# A nanobody interface on an HTH cro/C1-type domain

The target was an HTH cro/C1-type domain-containing protein, named for its helix-turn-helix fold. The site considered here comprised helical surfaces and adjoining loops, with a mixture of aliphatic, polar and charged residues.

Target sequence: MSERLANSLKDERARLNLTQADLATLVGVSRKTINTVENEVFVPSALLALKLAAALGKPVEAVFRVEYG

Starting nanobody (VHH): QVQLVESGGGLVQPGGSLRLSCAASGFTISSNLMTWVRQAPGKGPEWIAVIFSSGKTARTDSTKGRFTISRDNAKNTLYLQMTSLKPEDTALYYCAKLLALASEGDYRGPGTQVTVSS

Predicted structure:
Amino acid sequence: MSERLANSLKDERARLNLTQADLATLVGVSRKTINTVENEVFVPSALLALKLAAALGKPVEAVFRVEYG
Amino acid sequence: QVQLVESGGGLVQPGGSLRLSCAASGFTISSNLMTWVRQAPGKGPEWIAVIFSSGKTARTDSTKGRFTISRDNAKNTLYLQMTSLKPEDTALYYCAKLLALASEGDYRGPGTQVTVSS
């Protein structure tokens, strides 16, 4: 049984009219980092996940969730 | 030393307008990401609008386009133009350097109260 960290990053940043590059600037990482997290290529650290949620004005559990497959 | 001081709040009737100001010292606002955040009683902070160093802006969808962030680089001052104010806009409004939740004193001001009531 595999697990993954699903996210709502694309929808949440679009809601705020933020590009991947804009969100990257807000949390202090590269645009590629945002892209790989959003596409589930890279699992972020807890610190990065909390920064992303804060930048989107949401609790972390509203942005990220564990899914089993 | 970074300091931010907000002004321009007050009591306003529904439908009214206010312009909030945030005077910055100890750094250059045009070289930084600047934000407006509000906090209503009993609620967590909610960011309202951001202005990037490039001058690009973004804003939360909760205000439905009624609030506009801008800056005057010569005065090192950030603004929030608020229009069509509603009772649910009642909150403490503060500016911040960086979008993350403000730390004590170094990254946000003490705020200015906006109260929308008839």

Every structure and outcome below was computed, and none was measured. Residues are numbered sequentially along each chain, without an antibody numbering scheme. All mutations were in the binder, and each trial was compared with the current lead, initially the starting design.

## Positions 52 and 56 in CDR2

Trial 1, p.Lys56Ser, scored below the starting design. A long, positive side chain became a short, neutral one, but neither design could be placed reliably on the target, so contacts offered no explanation.

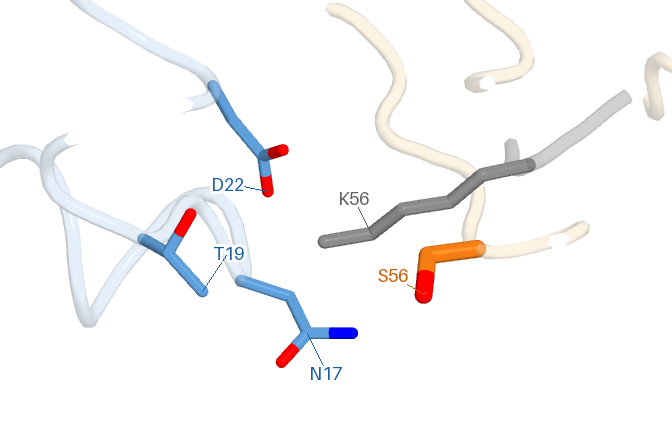
The mutation p.Lys56Ser near target Asn17, Thr19 and Asp22, with the old side chain gray, the new one orange and target residues blue. Each close-up shows one of several predicted models, with close polar atoms joined by dashes; the text counts only contacts that most of the models share.

In trial 2, p.Phe52Tyr + p.Lys56Leu was expected to hurt binding. The pair added a hydroxyl to one side chain and removed the charge from another. The pose remained uncertain, and their effects could not be separated.

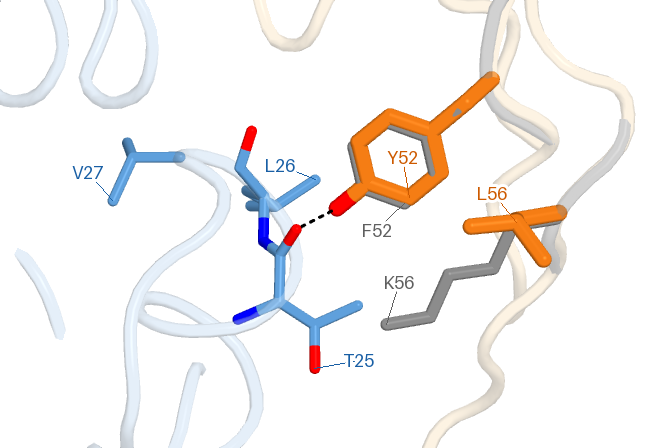
The mutations p.Phe52Tyr + p.Lys56Leu with target Thr25, Leu26 and Val27, the old binder overlaid on the new pose.

Trial 3 introduced p.Lys56Tyr, and the variant was predicted to bind more weakly. Like serine, the aromatic replacement produced no dependable pose, and the binder kept Lys56.

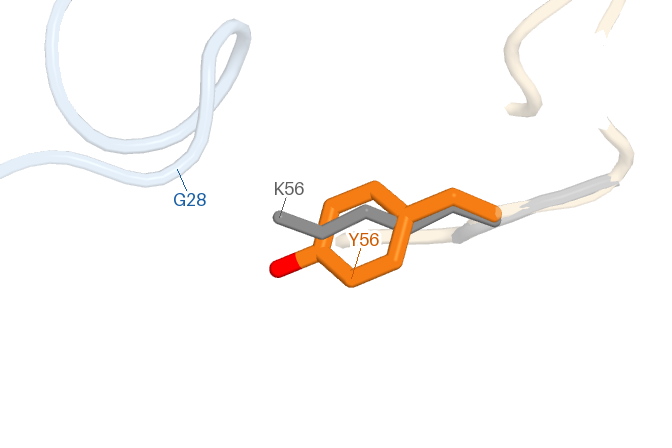
The mutation p.Lys56Tyr with target Gly28, the old binder overlaid on the new pose.

## CDR3 and the neighbouring loops

Trial 4, p.Leu99Val, scored about level with the current lead and was not kept. The shorter, still hydrophobic CDR3 side chain made no consistent contact with the target.

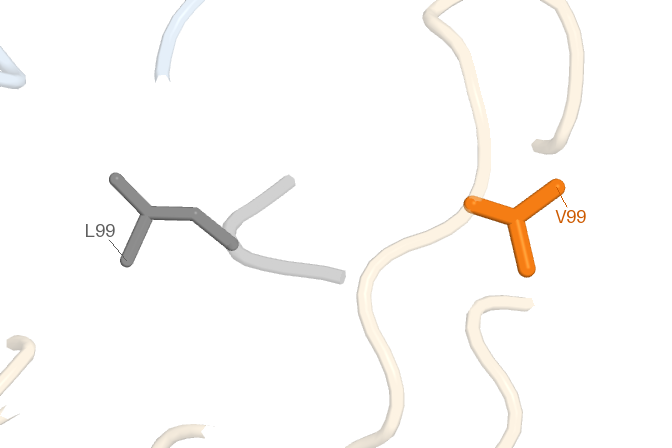
The mutation p.Leu99Val, the old binder overlaid on the new pose, with no target residue near enough to draw.

Trial 5 combined p.Val50Phe + p.Leu99Ser + p.Leu101Ile and scored below the current lead. CDR2 gained a ring, while CDR3 gained a hydroxyl and a differently branched side chain. No trustworthy interface emerged to explain the decline.

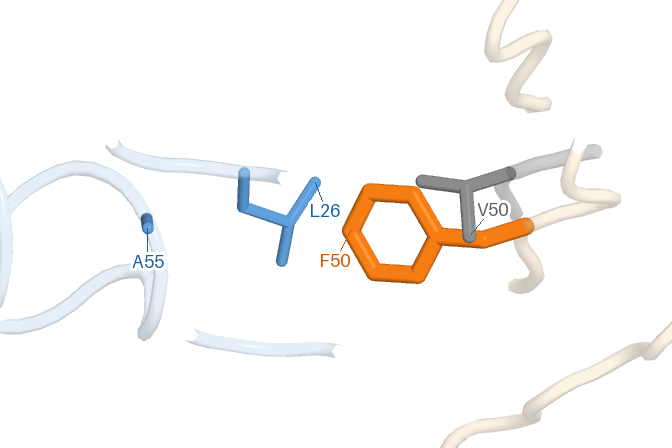
The mutation p.Val50Phe with target Leu26 and Ala55.

For trial 6, p.Leu33Trp + p.Lys56Ile, the prediction was weaker binding. Extra bulk in CDR1 and extra hydrophobicity in CDR2 left the placement unresolved, and the starting design remained the current lead.

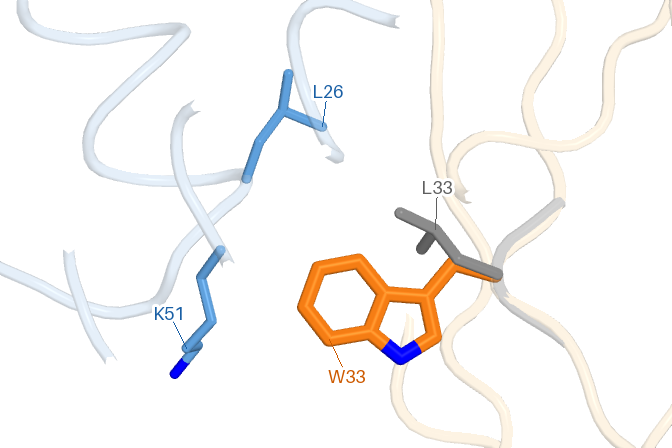
The mutation p.Leu33Trp with target Leu26 and Lys51, the old binder overlaid on the new pose.

Trial 7, p.Val50Phe + p.Leu98Gly + p.Leu101Ile, was predicted to bind far more tightly and became the current lead. A well-defined pose appeared, with binder Phe50 against target Leu18 and Leu26, and binder Ile101 against target Ala54. Both were pairings of nonpolar surfaces. Gly98 in CDR3 made no lasting contact, although removing its side chain may have let the loop settle differently. The other two mutations had not sufficed alongside Ser99 in trial 5.

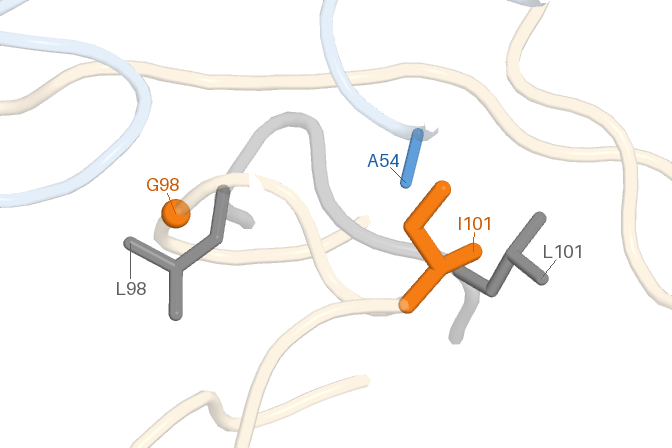
The mutations p.Leu98Gly + p.Leu101Ile with target Ala54.

## The surface around target Leu26

In trial 8, p.Leu33Lys + p.Phe52Tyr scored far below the current lead. Binder Leu33 had rested on target Leu26, while binder Phe52 had lain across target Leu18, Asp22, Thr25 and Leu26. The variant had no reliable pose, plausibly because burying a charge and a hydroxyl against leucines was costly.

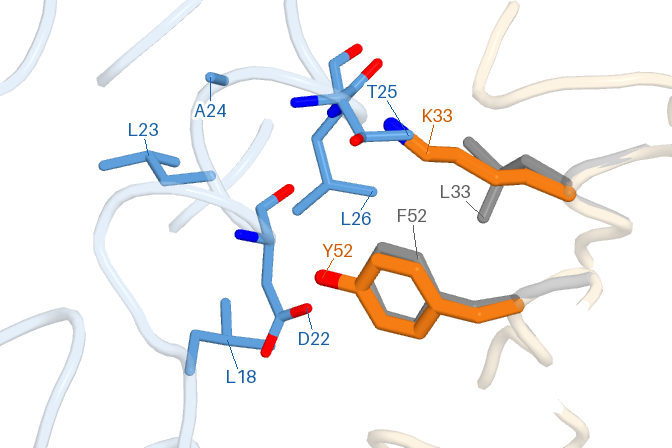
The mutations p.Leu33Lys + p.Phe52Tyr superimposed on the earlier pose, with target residues including Leu18, Asp22, Thr25 and Leu26.

Trial 9, p.Leu33Glu + p.Phe50Val + p.Leu99Ile, was expected to hurt greatly, and the pose again became uncertain. It put a charge where the binder had met target Leu26, removed the ring covering target Leu18 and Leu26, and reshaped the residue touching target Ala55. Poorer hydrophobic packing was a likely cause, but no single mutation could be blamed.

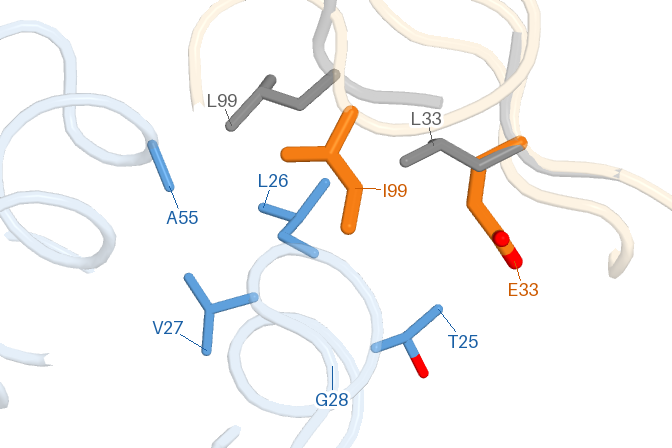
The mutations p.Leu33Glu + p.Leu99Ile superimposed on the earlier pose, with target Thr25, Leu26, Val27, Gly28 and Ala55.

With p.Ala58Ser + p.Ile101Leu, trial 10 was predicted to bind much more weakly. Ala58 in CDR2 had only grazed target Leu16 and Leu18, and binder Ile101 had leaned on target Ala54. Although both substitutions were conservative, the defined pose disappeared. The added hydroxyl, the shifted branch or both may have spoiled the fit.

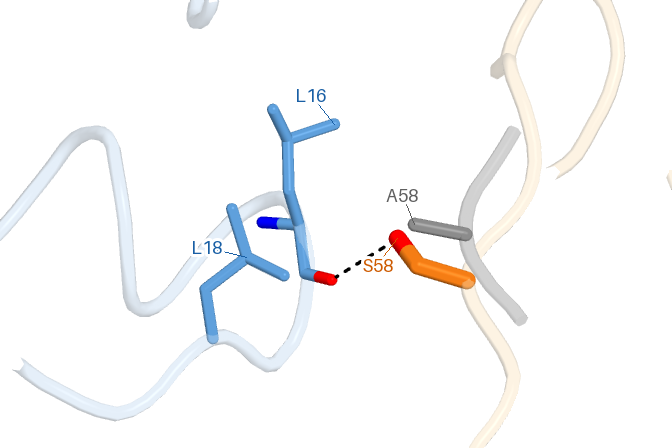
The mutation p.Ala58Ser with target Leu16 and Leu18.

Trial 11, p.Leu99Ser, scored above the current lead and was carried forward. Leucine had touched target Ala55, whereas serine sat against target Leu26 and hydrogen-bonded to its backbone, which a hydrocarbon side chain cannot do. Binder Ile101 also gained contact with target Lys51. These gains apparently outweighed the losses: framework Trp47 gave up its hydrogen bond to the target Ala55 backbone and its contact with target Gly57, and binder Phe50 left target Leu18.

This design differed from that of trial 5 only by p.Leu98Gly, so the wide gap between them pointed to an important, probably conformational, role for the glycine.

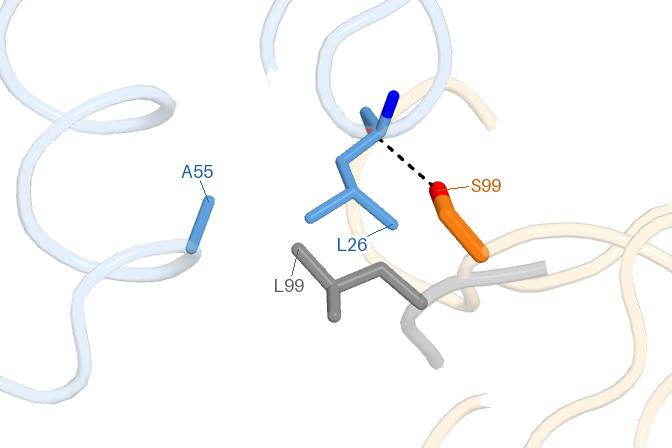
The mutation p.Leu99Ser with target Leu26 and Ala55.

Trial 12 tested p.Phe52Tyr alone, and it scored far below the current lead. Phenylalanine had covered target Leu18, Asp22, Thr25 and Leu26, but with tyrosine the binder could not be placed with confidence. The only difference was a hydroxyl, which presumably lacked room or a hydrogen-bond partner.

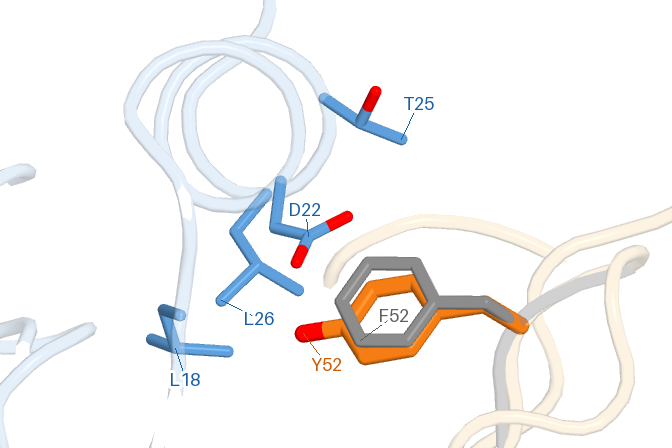
The mutation p.Phe52Tyr superimposed on the earlier pose, with target Leu18, Asp22, Thr25 and Leu26.

In trial 13, p.Phe52Pro was expected to hurt severely. Again no dependable pose remained. Proline was probably too small to span the same patch, and its constrained backbone may also have distorted CDR2.

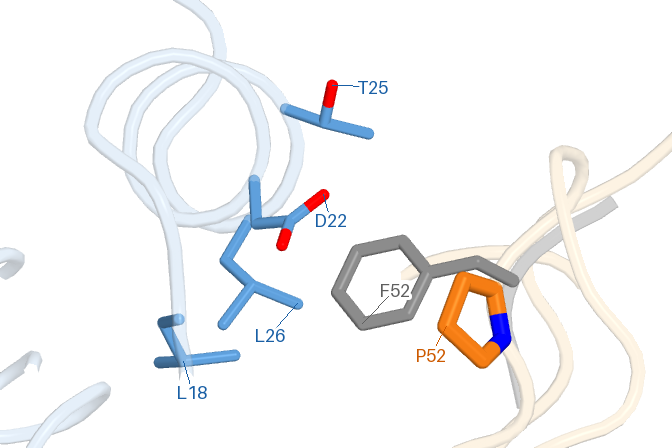
The mutation p.Phe52Pro superimposed on the earlier pose, with target Leu18, Asp22, Thr25 and Leu26.

## CDR3 beside target Lys51

Trial 14, p.Ile101Thr + p.Ala102Ser, was predicted to bind far more weakly. Binder Ile101 had fitted against target Lys51, Ala54 and Ala55. Binder Ala102 had touched target Val27 and used its own backbone to hydrogen-bond to target Lys51. Neither replacement held a stable contact, suggesting that this stretch suited nonpolar side chains, although the two mutations were not tested separately.

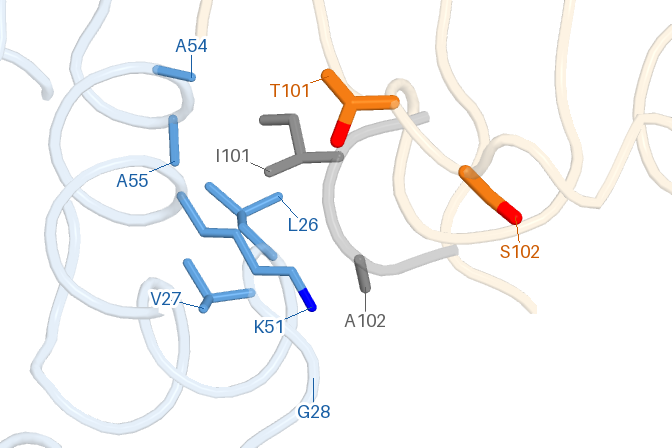
The mutations p.Ile101Thr + p.Ala102Ser with target residues including Val27, Lys51, Ala54 and Ala55.

Trial 15 made p.Ser99Lys and scored far below the current lead. Lysine reached target Val27 but lost serine's hydrogen bond to the target Leu26 backbone. It also brought a positive charge close to target Lys51, so repulsion probably added to the cost.

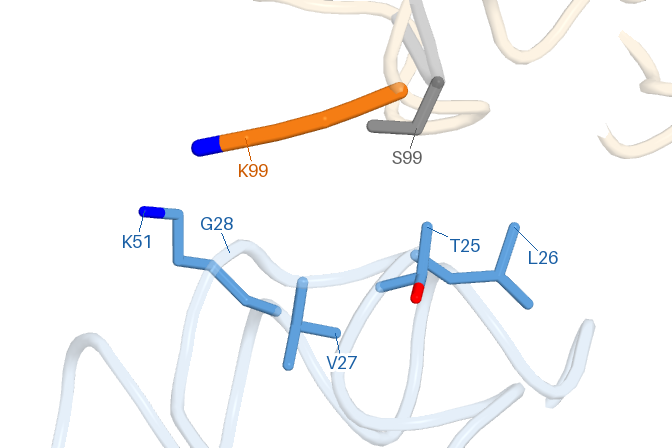
The mutation p.Ser99Lys with target Thr25, Leu26, Val27, Gly28 and Lys51.

## The rim and centre of the interface

In trial 16, p.Arg59Tyr + p.Gly105Arg was expected to help, and both mutations entered the current lead. Position 59 in CDR2 only brushed target Leu16 before and after, while position 105 in CDR3 had no persistent contact in either form. The contacts did not explain the gain.

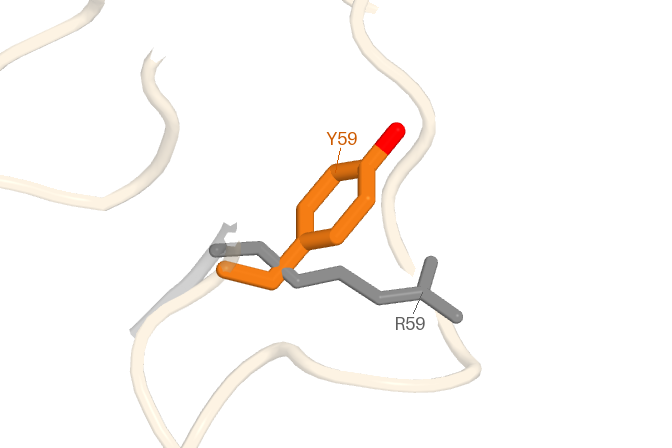
The mutation p.Arg59Tyr, with no target residue near enough to draw.

Trial 17, p.Ser99Ile, was predicted to bind much more weakly. Like the earlier leucine, isoleucine touched target Ala55 and lacked the hydrogen bond to the target Leu26 backbone. Serine had thus outscored leucine, lysine and isoleucine in designs carrying Gly98, plausibly because it combined small size with a well-placed hydroxyl.

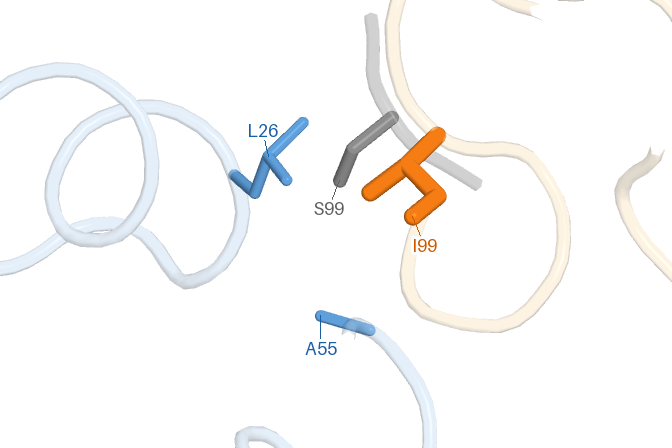
The mutation p.Ser99Ile with target Leu26 and Ala55.

Trial 18, p.Leu33Asp + p.Lys56Asn + p.Ile101Leu, scored far below the current lead. Binder Lys56 had lain along target Asn17 and Asp22, hydrogen-bonding to the former's backbone and forming a salt bridge with the latter. Asparagine hydrogen-bonded to both but could not pair charges.

Binder position 33 shifted from target Leu26 to Thr25, and position 101 kept only target Ala55. Elsewhere, binder Trp47 traded target Leu16 and its hydrogen bond to the target Ala54 backbone for contact with target Leu26. Binder Phe52 lost that leucine, and binder Phe50 gained target Thr25. This broad rearrangement could not be assigned to one mutation.

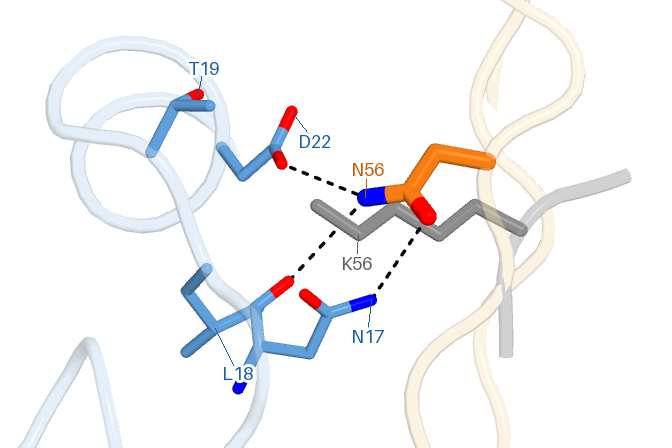
The mutation p.Lys56Asn with target Asn17, Leu18, Thr19 and Asp22.

## The whole interface

The best design came from trial 16 and scored far above the start, with a confidently modelled interface. It carried p.Val50Phe + p.Arg59Tyr + p.Leu98Gly + p.Leu99Ser + p.Leu101Ile + p.Gly105Arg.

Final sequence: QVQLVESGGGLVQPGGSLRLSCAASGFTISSNLMTWVRQAPGKGPEWIAFIFSSGKTAYTDSTKGRFTISRDNAKNTLYLQMTSLKPEDTALYYCAKGSAIASERDYRGPGTQVTVSS

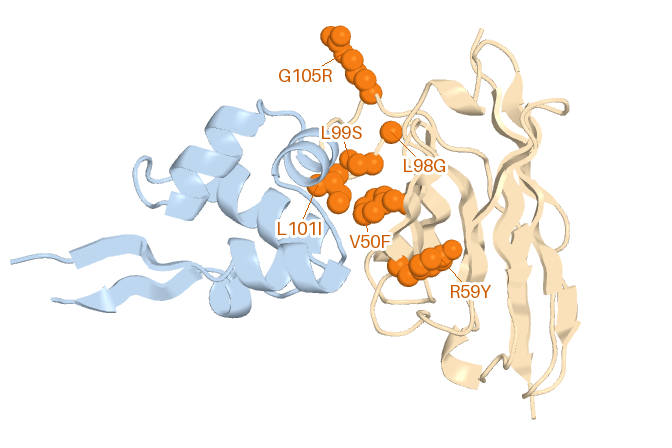
The final complex, with the target pale blue, the binder pale orange and side chains that differ from the start as orange spheres.

The predictions favored a nonpolar cover over target Leu26, supplied by binder Leu33, Phe50 and Phe52. In CDR3 they favored glycine at 98, a small hydrogen-bonding serine at 99, and nonpolar Ile101 and Ala102 against target Val27, Lys51, Ala54 and Ala55. Around these, binder Lys56 paired with target Asp22. Two framework residues that were never varied also took part: Asp61 formed a salt bridge with target Arg15, and Trp47 engaged target Leu16, Ala54 and Ala55.

The clearest things to avoid, according to the predictions, were tyrosine or proline at binder position 52 and a bulky or positive residue at 99. Charges at 33 and polar residues at 101 and 102 also appeared unfavorable, though that evidence came only from combined mutations.